The target was a J domain-containing protein from Pentapetalae, with the sequence: MSKAGTYYYSALRICKQASASEIRDAYRRQALKWHPDRWMKNPKVSGEAKKRFQQIQEAYSVLSDEGKRKIYDAGLLGLLADEDDEGFFSAKKRARFC

The starting binder was a nanobody of 118 residues, with the sequence: QVQLQESGGGLVQAGGSLRLSCAASGTTYILTYMGWYRQAPGKERELVAGIFRDGLTMYADSVKSRFTISRDNAKNTVYLQMNSLKPEDTAVYYCAAYSYKDDDKVYWGQGTQVTVSS

Co-folded model of the target and the binder:
């Protein structure tokens, strides 16, 4: 059985212990930051922004619901993080979020 | 005590289809989450597909577009429609259910064998 990772928490740039209000605030910040409209003038980045925005939306759809969050934290939804994203977030950077 | 009973497994040729069912009994409430997992010999059990009570679904990349998960909340039953089956889909398929009402317990079925021959 795969262990639950920090994929959704990393997508919102918060720690696993985040409160409901912290999740909501992080969602608002990350959604505005990566909204496709902000990046449409830079074609190299617009595809990545769309991908990030979709990840942020998916993360919020699960983490904002207490019942779904518990299921995610129990490891039942698997890890879907890209290897490049996991390699990009060092342990030092992840520790700063907490 | 929640009990899960899988059905619908069997032997099928590559390119064929199967439909798995898993019925939950022993509960009076609609389960928050139900899902299908599979384990091939020598491999770890992996998520195939999951579905929440409100209809939100999740799929492993390897089965996306070929498999469809659905549920009937009134019956606490989850289904997996498996199309375009490949030999790589050969595994024991397990139904799982989750209820935070039971102190975050995960319930597992006994599994049903799916064998896809070339």
């Amino acid at each position: 059985m795969s262990k639950a990772g920090t994929y959704y928490y990393s997508a919102l740039r918060i720690c696993k212990q985040a409160s409901a209000s912290e999740i909501r605030d992080a969602y608002r910040r990350q959604a505005l930051k990566w909204h496709p409209d902000r990046w449409m003038k830079n074609p190299k980045v617009s595809g990545e922004a769309k991908k990030r925005f979709q990840q942020i939306q998916e993360a919020y759809s699960v983490l904002s619901d207490e019942g779904k969050r518990k299921i995610y934290d129990a490891g039942l939804l698997g890890l879907l993080a890209d290897e490049d994203d996991e390699g990009f977030f060092s342990a030092k950077k992840r520790a700063r979020f907490c | 005590q929640v009990q899960l009973q899988e059905s619908g497994g069997g032997l099928v040729q590559a390119g064929g289809s199967l439909r798995l069912s898993c019925a939950a009994s022993g509960t009076t409430y609609i389960l928050t989450y139900m899902g299908w997992y599979r384990q091939a010999p020598g491999k770890e059990r992996e998520l195939v597909a999951g579905i929440f009570r409100d209809g939100l679904t999740m799929y492993a990349d390897s089965v996306k577009s070929r498999f469809t998960i659905s549920r009937d909340n009134a019956k606490n039953t989850v289904y997996l429609q498996m199309n375009s089956l490949k030999p790589e889909d050969t595994a024991v398929y397990y139904c799982a259910a989750y209820s935070y009402k039971d102190d975050d317990k995960v319930y597992w079925g006994q599994g049903t064998q799916v064998t896809v021959s070339s």

The site comprised a helical stretch of the target bearing Gly67, Lys68 and Ile71, and a following loop bearing Leu76 and Leu77, which together placed a positive charge beside a hydrophobic patch. The nanobody met it with all three complementarity-determining regions (CDRs) and with framework residues Tyr37 and Leu47. Numbering is sequential and follows no antibody scheme. All structures and binding effects described here were computed, and would need to be confirmed by experiment. Each round altered the best design so far, termed the template, and was judged against it.

The first round made the swap D54M in CDR2, where Asp54 formed a salt bridge with the target's Lys68. The variant showed a predicted loss in affinity. It could not be placed reliably on the target, plausibly because methionine has no charge to pair with the lysine.

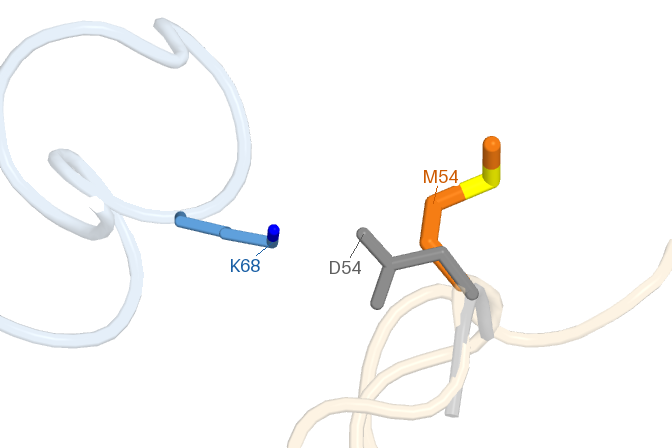
D54M laid onto the template's pose near target Lys68, with the old side chain in gray, the new one in orange and target residues in blue. Throughout, dashed lines are the polar contacts of just the one model drawn; the text follows the consensus of the predictions, so the two can differ.

Round two considered Y33I in CDR1, where Tyr33 lay against the target's Ile71, Leu76 and Leu77. The swap worsened modelled binding. No dependable pose emerged, which suggested that a shorter, branched side chain could not cover the patch as the ring had.

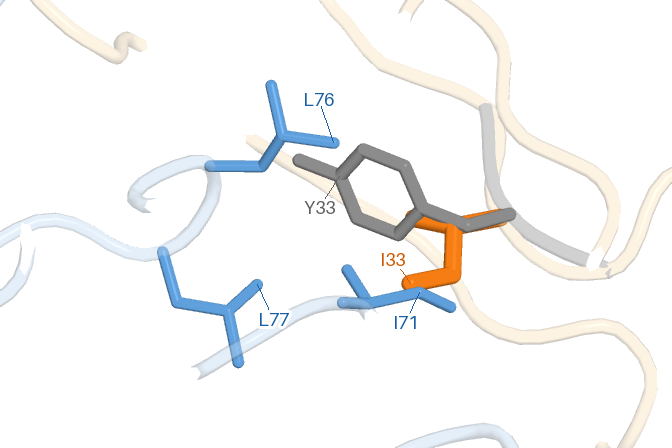
Y33I laid onto the template's pose, with target Ile71, Leu76 and Leu77.

Round three introduced Y100L in CDR3, replacing a tyrosine that rested on the target's Gly67. With this swap, predicted binding improved, and the variant became the template. Leu100 kept the contact with Gly67 and also reached the target's Lys70. Glycine leaves the helix surface exposed, and leucine may have fitted better between that surface and the lysine's hydrocarbon stem.

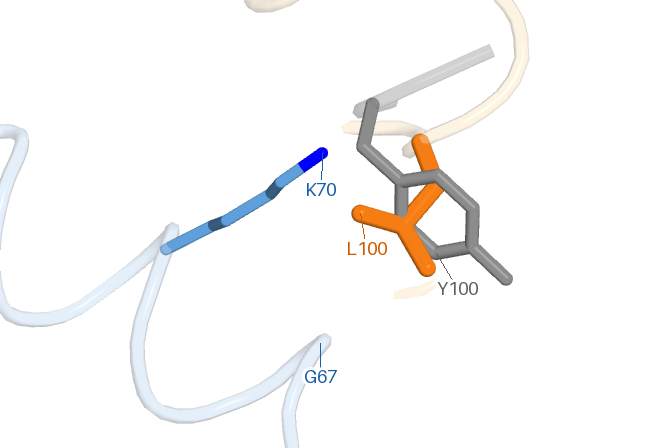
Y100L with target Gly67 and Lys70.

Round four paired T32S in CDR1 with V106A in CDR3, shortening side chains that touched the target's Ile71 and Leu76, respectively. The pair was predicted to enhance affinity, and both swaps were carried forward. Ser32 only grazed Ile71, while Ala106 still met Leu76. Elsewhere, the binder's Met58 reached target Tyr8, its Asp104 formed a salt bridge with Lys70, and its Trp108 settled against Leu76. Smaller side chains may have let these residues approach, although neither swap could be credited alone.

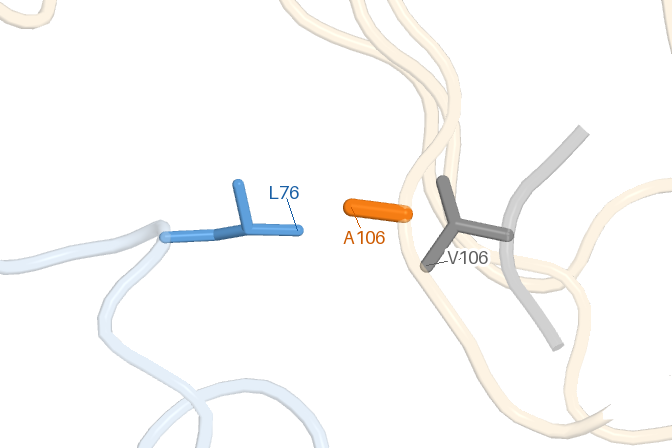
V106A with target Leu76.

In round five, D54V replaced the aspartate paired with the target's Lys68. This greatly weakened computed affinity, and no trustworthy pose was found. Valine, though close to aspartate in size, offers a lysine neither a countercharge nor a side-chain hydrogen bond, which probably accounted for the loss.

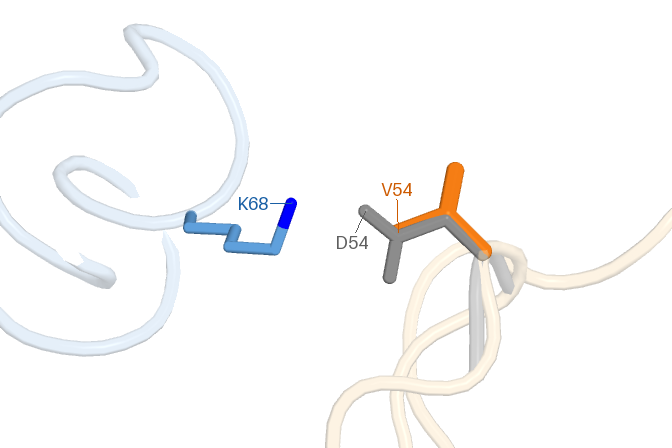
D54V superposed on the template's pose, with target Lys68.

Round six made F52T in CDR2, where Phe52 contacted the target's Lys68, Ile71 and Leu77. The variant showed a large predicted loss in affinity. Its position on the target was unresolved, and a small polar residue was presumably unable to span helix and loop as the phenyl ring had.

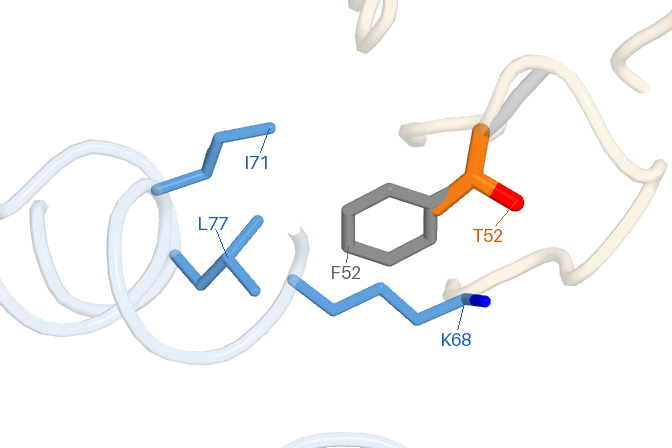
F52T superposed on the template's pose, with target Lys68, Ile71 and Leu77.

Round seven considered L56S, also in CDR2, at a leucine lying against the target's Ser61 and Lys68. Modelled binding stayed about the same, and the template kept its leucine. Ser56 made a hydrogen bond to Lys68, which may have offset the lost packing.

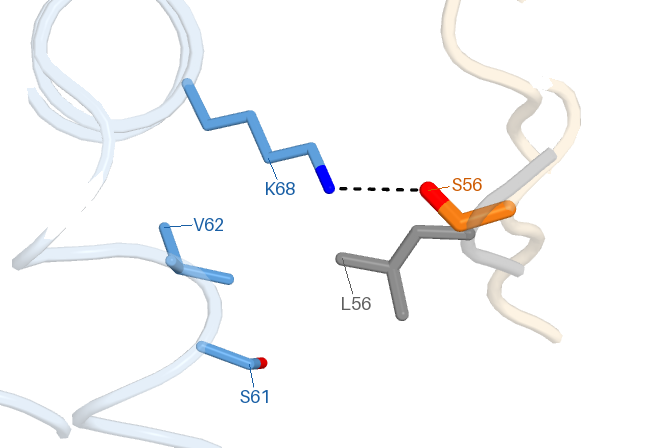
L56S with target Ser61, Val62 and Lys68.

Round eight tested D54T at the binder's salt bridge to target Lys68. With threonine there, predicted binding weakened sharply, and the complex could not be modelled with confidence. A neutral hydroxyl was apparently no substitute for the carboxylate, a reading consistent with the methionine and valine results.

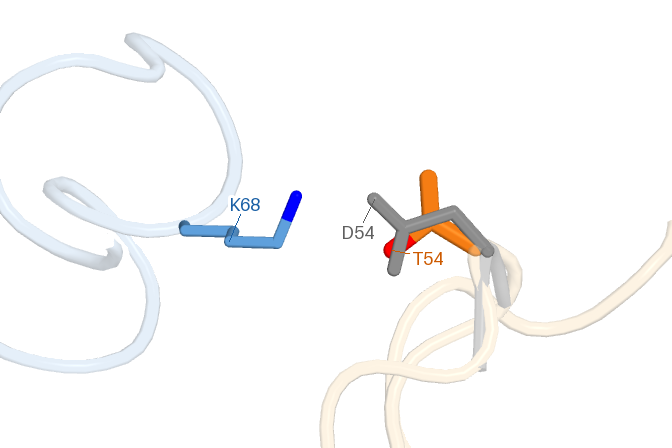
D54T laid onto the template's pose, with target Lys68.

In round nine, L56R put a long, positive side chain in place of the leucine touching the target's Ser61 and Lys68. The mutant was predicted to reduce affinity. Arg56 formed a salt bridge with the target's Asp65, but the binder shifted. Its Phe52 and Tyr98 gained contacts with target Gly67 and Lys70, respectively, while its Tyr33 and Phe52 both left Leu77 and its Asp54 lost the bridge to Lys68. The new interactions seemed to be worth less than those they displaced.

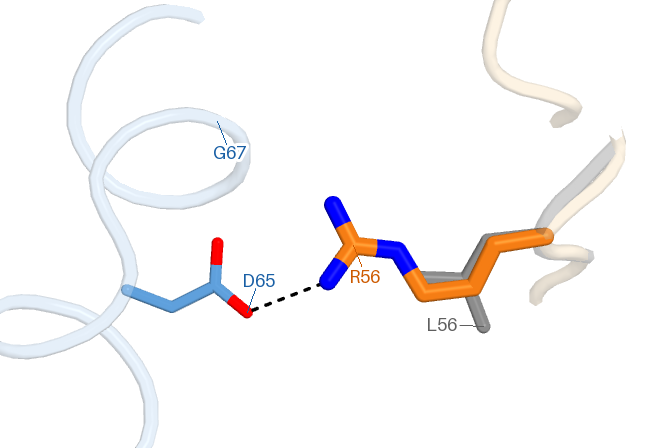
L56R with target Asp65 and Gly67, the old binder laid onto the new pose.

Round ten made M58I in CDR2, where Met58 touched the target's Tyr8, Glu58 and Leu77. The swap improved computed affinity and joined the template. Ile58 retained only the contact with Glu58, while the binder's Leu100 gained one with target Ile71. The contacts did not clearly explain the gain, although a less flexible side chain or better seating of CDR3 might have contributed.

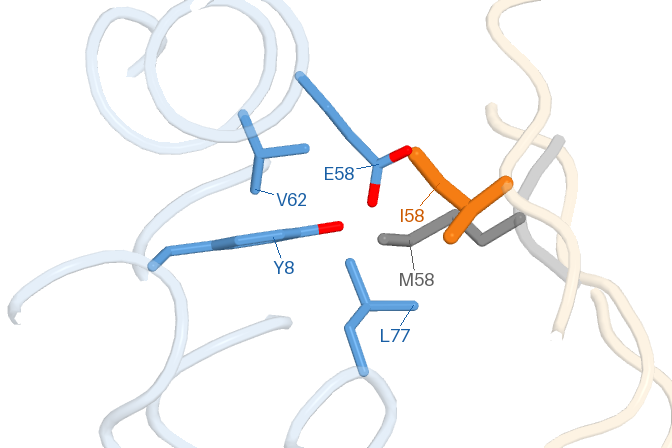
M58I with target Tyr8, Glu58, Val62 and Leu77.

Round eleven applied Y33M to the tyrosine covering the target's Ile71, Leu76 and Leu77. The variant showed a large loss in predicted affinity. Met33 reached only Ile71, and in the shifted pose the binder's Tyr37, Tyr98 and Asp104 lost their packing against target Leu76, Ala74 and Lys70, respectively. As with isoleucine, hydrophobicity alone appeared insufficient, and the rigid ring may also have positioned the surrounding interface.

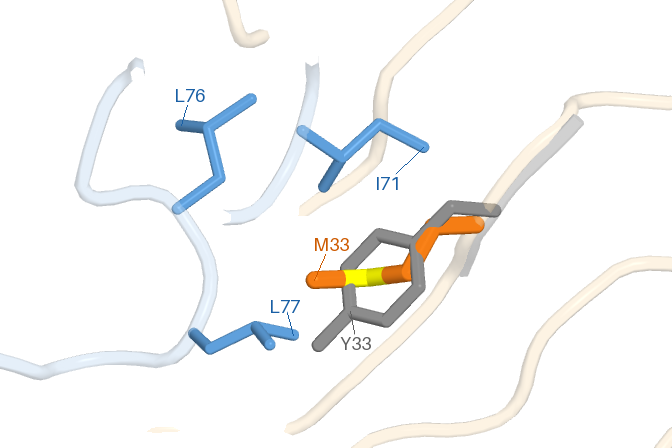
Y33M with target Ile71, Leu76 and Leu77.

Round twelve considered Y33V together with Y98H in CDR3. Both tyrosines touched the target's Ile71 and Leu76, with Tyr33 extending to Leu77 and Tyr98 to Ala74. The pair made modelled binding far worse and left no credible pose. A small valine and a more polar histidine probably covered the patch poorly, but their separate effects could not be distinguished.

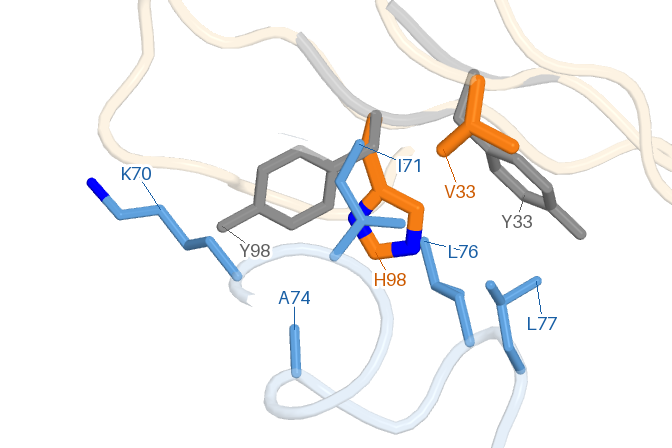
Y33V and Y98H laid onto the template's pose, with target Lys70, Ile71, Ala74, Leu76 and Leu77.

Round thirteen repeated L56R on the template that now carried Ile58, where Leu56 still met the target's Ser61 and Lys68. With this swap, predicted binding weakened greatly. Arg56 now lay close to Lys68, where the like charges would be expected to repel. The binder's Ile58, Leu100 and Asp104 also lost packing against target Glu58, Ile71 and Lys70, respectively. Arginine thus disturbed the interface on both templates, though in different ways.

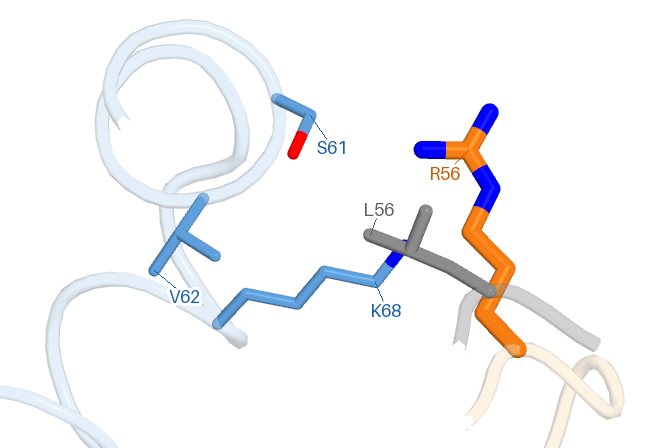
L56R with target Ser61, Val62 and Lys68.

Round fourteen combined Y33E and F52E, replacing rings that between them contacted the target's Lys68, Ile71, Leu76 and Leu77. The mutant was classed by prediction as strongly affinity-reducing, and its placement was uncertain. Despite the nearby lysines, these positions faced largely nonpolar surface, where burying carboxylates would probably be costly. Neither swap could be singled out.

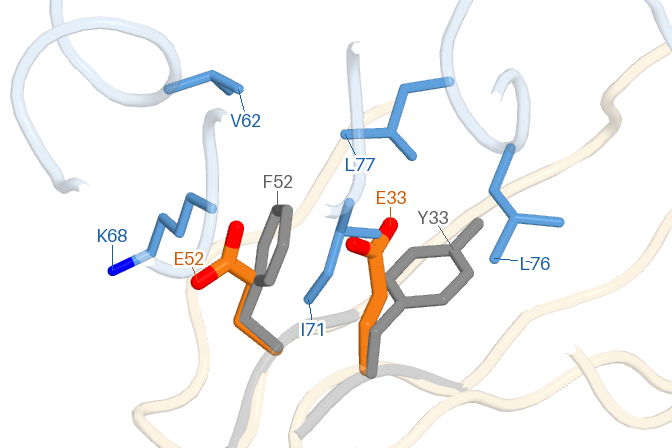
Y33E and F52E superposed on the template's pose, with target Val62, Lys68, Ile71, Leu76 and Leu77.

In round fifteen, Y33L and Y98K replaced the tyrosines that jointly covered the target's Ile71, Ala74, Leu76 and Leu77. Computed affinity fell steeply, and no reliable complex was obtained. Leucine lacks the breadth of a ring, and lysine would bring a positive charge to a hydrophobic patch near target Lys70, so either or both could have been responsible.

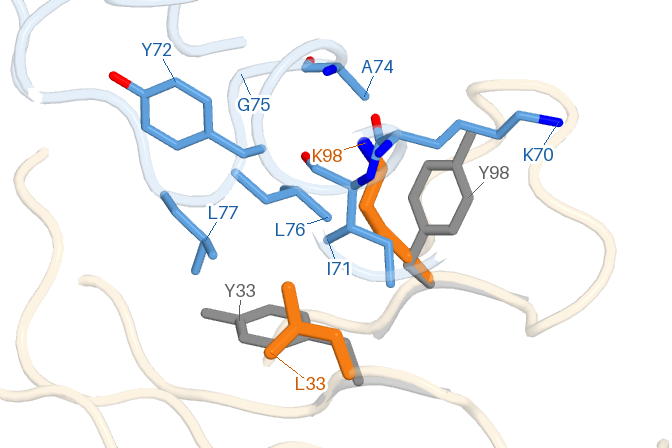
Y33L and Y98K laid onto the template's pose, with target Lys70, Ile71, Tyr72, Ala74, Gly75, Leu76 and Leu77.

Round sixteen made F52L at the phenylalanine lying against the target's Lys68, Ile71 and Leu77. The variant showed a large predicted loss in affinity. The binder adopted a different pose, with Leu52 against the target's Pro36 and Phe53. Taken with the threonine result, this suggested that the original site depended on the size and flat shape of the ring as well as its hydrophobicity.

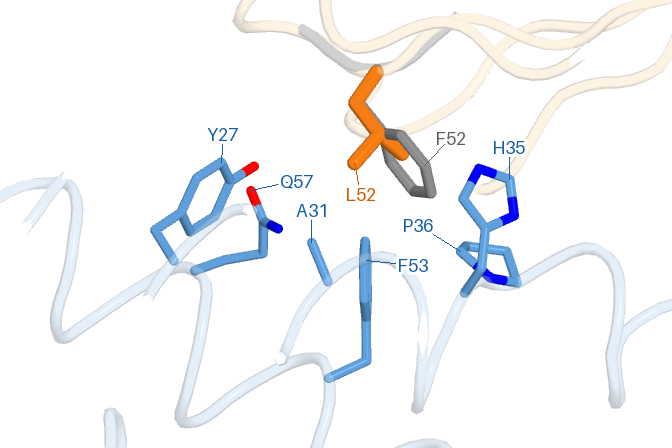
F52L with target Tyr27, Ala31, His35, Pro36, Phe53 and Gln57, the old binder laid onto the new pose.

Round seventeen considered Y98P, at the tyrosine touching the target's Ile71, Ala74 and Leu76. The swap worsened modelled binding. Pro98 still met Ile71 and Leu76, but the pose shifted and the binder's Leu100 parted from target Gly67, Lys70 and Ile71. A new salt bridge from the binder's Asp103 to Lys70 did not compensate. Proline restricts the backbone, and may have reshaped CDR3 besides removing the aromatic ring.

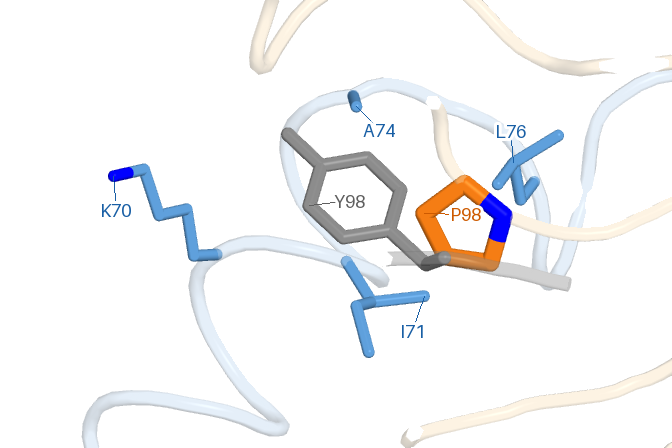
Y98P with target Lys70, Ile71, Ala74 and Leu76.

Round eighteen introduced A106L, enlarging a side chain that touched the target's Leu76. With leucine there, predicted binding weakened. Leu106 kept that contact, but the binder's Trp108 lost its own with Leu76. Trp108 had also lacked this contact when the binder carried Val106, so alanine may have served by leaving room for the tryptophan.

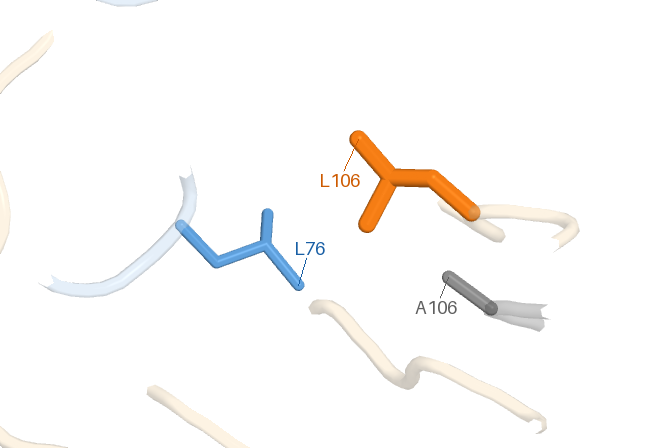
A106L with target Leu76.

The best design overall was the template established in round ten, carrying T32S, M58I, Y100L and V106A. It was predicted to bind far better than the starting nanobody, although confidence in its modelled interface was only moderate.

Its sequence was: QVQLQESGGGLVQAGGSLRLSCAASGTTYILSYMGWYRQAPGKERELVAGIFRDGLTIYADSVKSRFTISRDNAKNTVYLQMNSLKPEDTAVYYCAAYSLKDDDKAYWGQGTQVTVSS

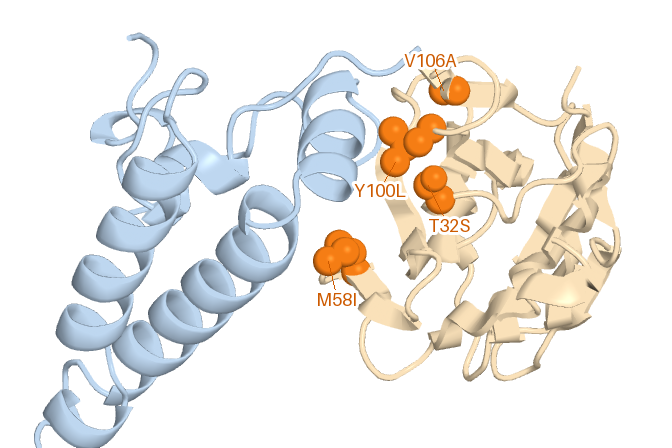
The final complex, with the target in pale blue, the binder in pale orange and the side chains that differ from the start as orange spheres.

The predictions favored a binder that covered the target's Ile71, Leu76 and Leu77 with aromatic side chains: Tyr33, Phe52 and, on thinner evidence, Tyr98. Framework residues Tyr37, Leu47 and Trp108 completed this surface, with Tyr37 also hydrogen bonded to the backbone of Leu76, although none of them was varied. Beside the patch, the target's lysines were met by acidic partners. Asp54, paired with Lys68, was preferred to every neutral replacement tried, while Asp104, itself untested, paired with Lys70. Around this core, the predictions favored leucine at binder position 100, isoleucine at 58 and a small alanine at 106, introduced alongside Ser32, and they accepted either leucine or serine at 56. They argued against removing the central aromatic rings, neutralizing position 54, or placing arginine at 56, proline at 98 or a bulky side chain at 106.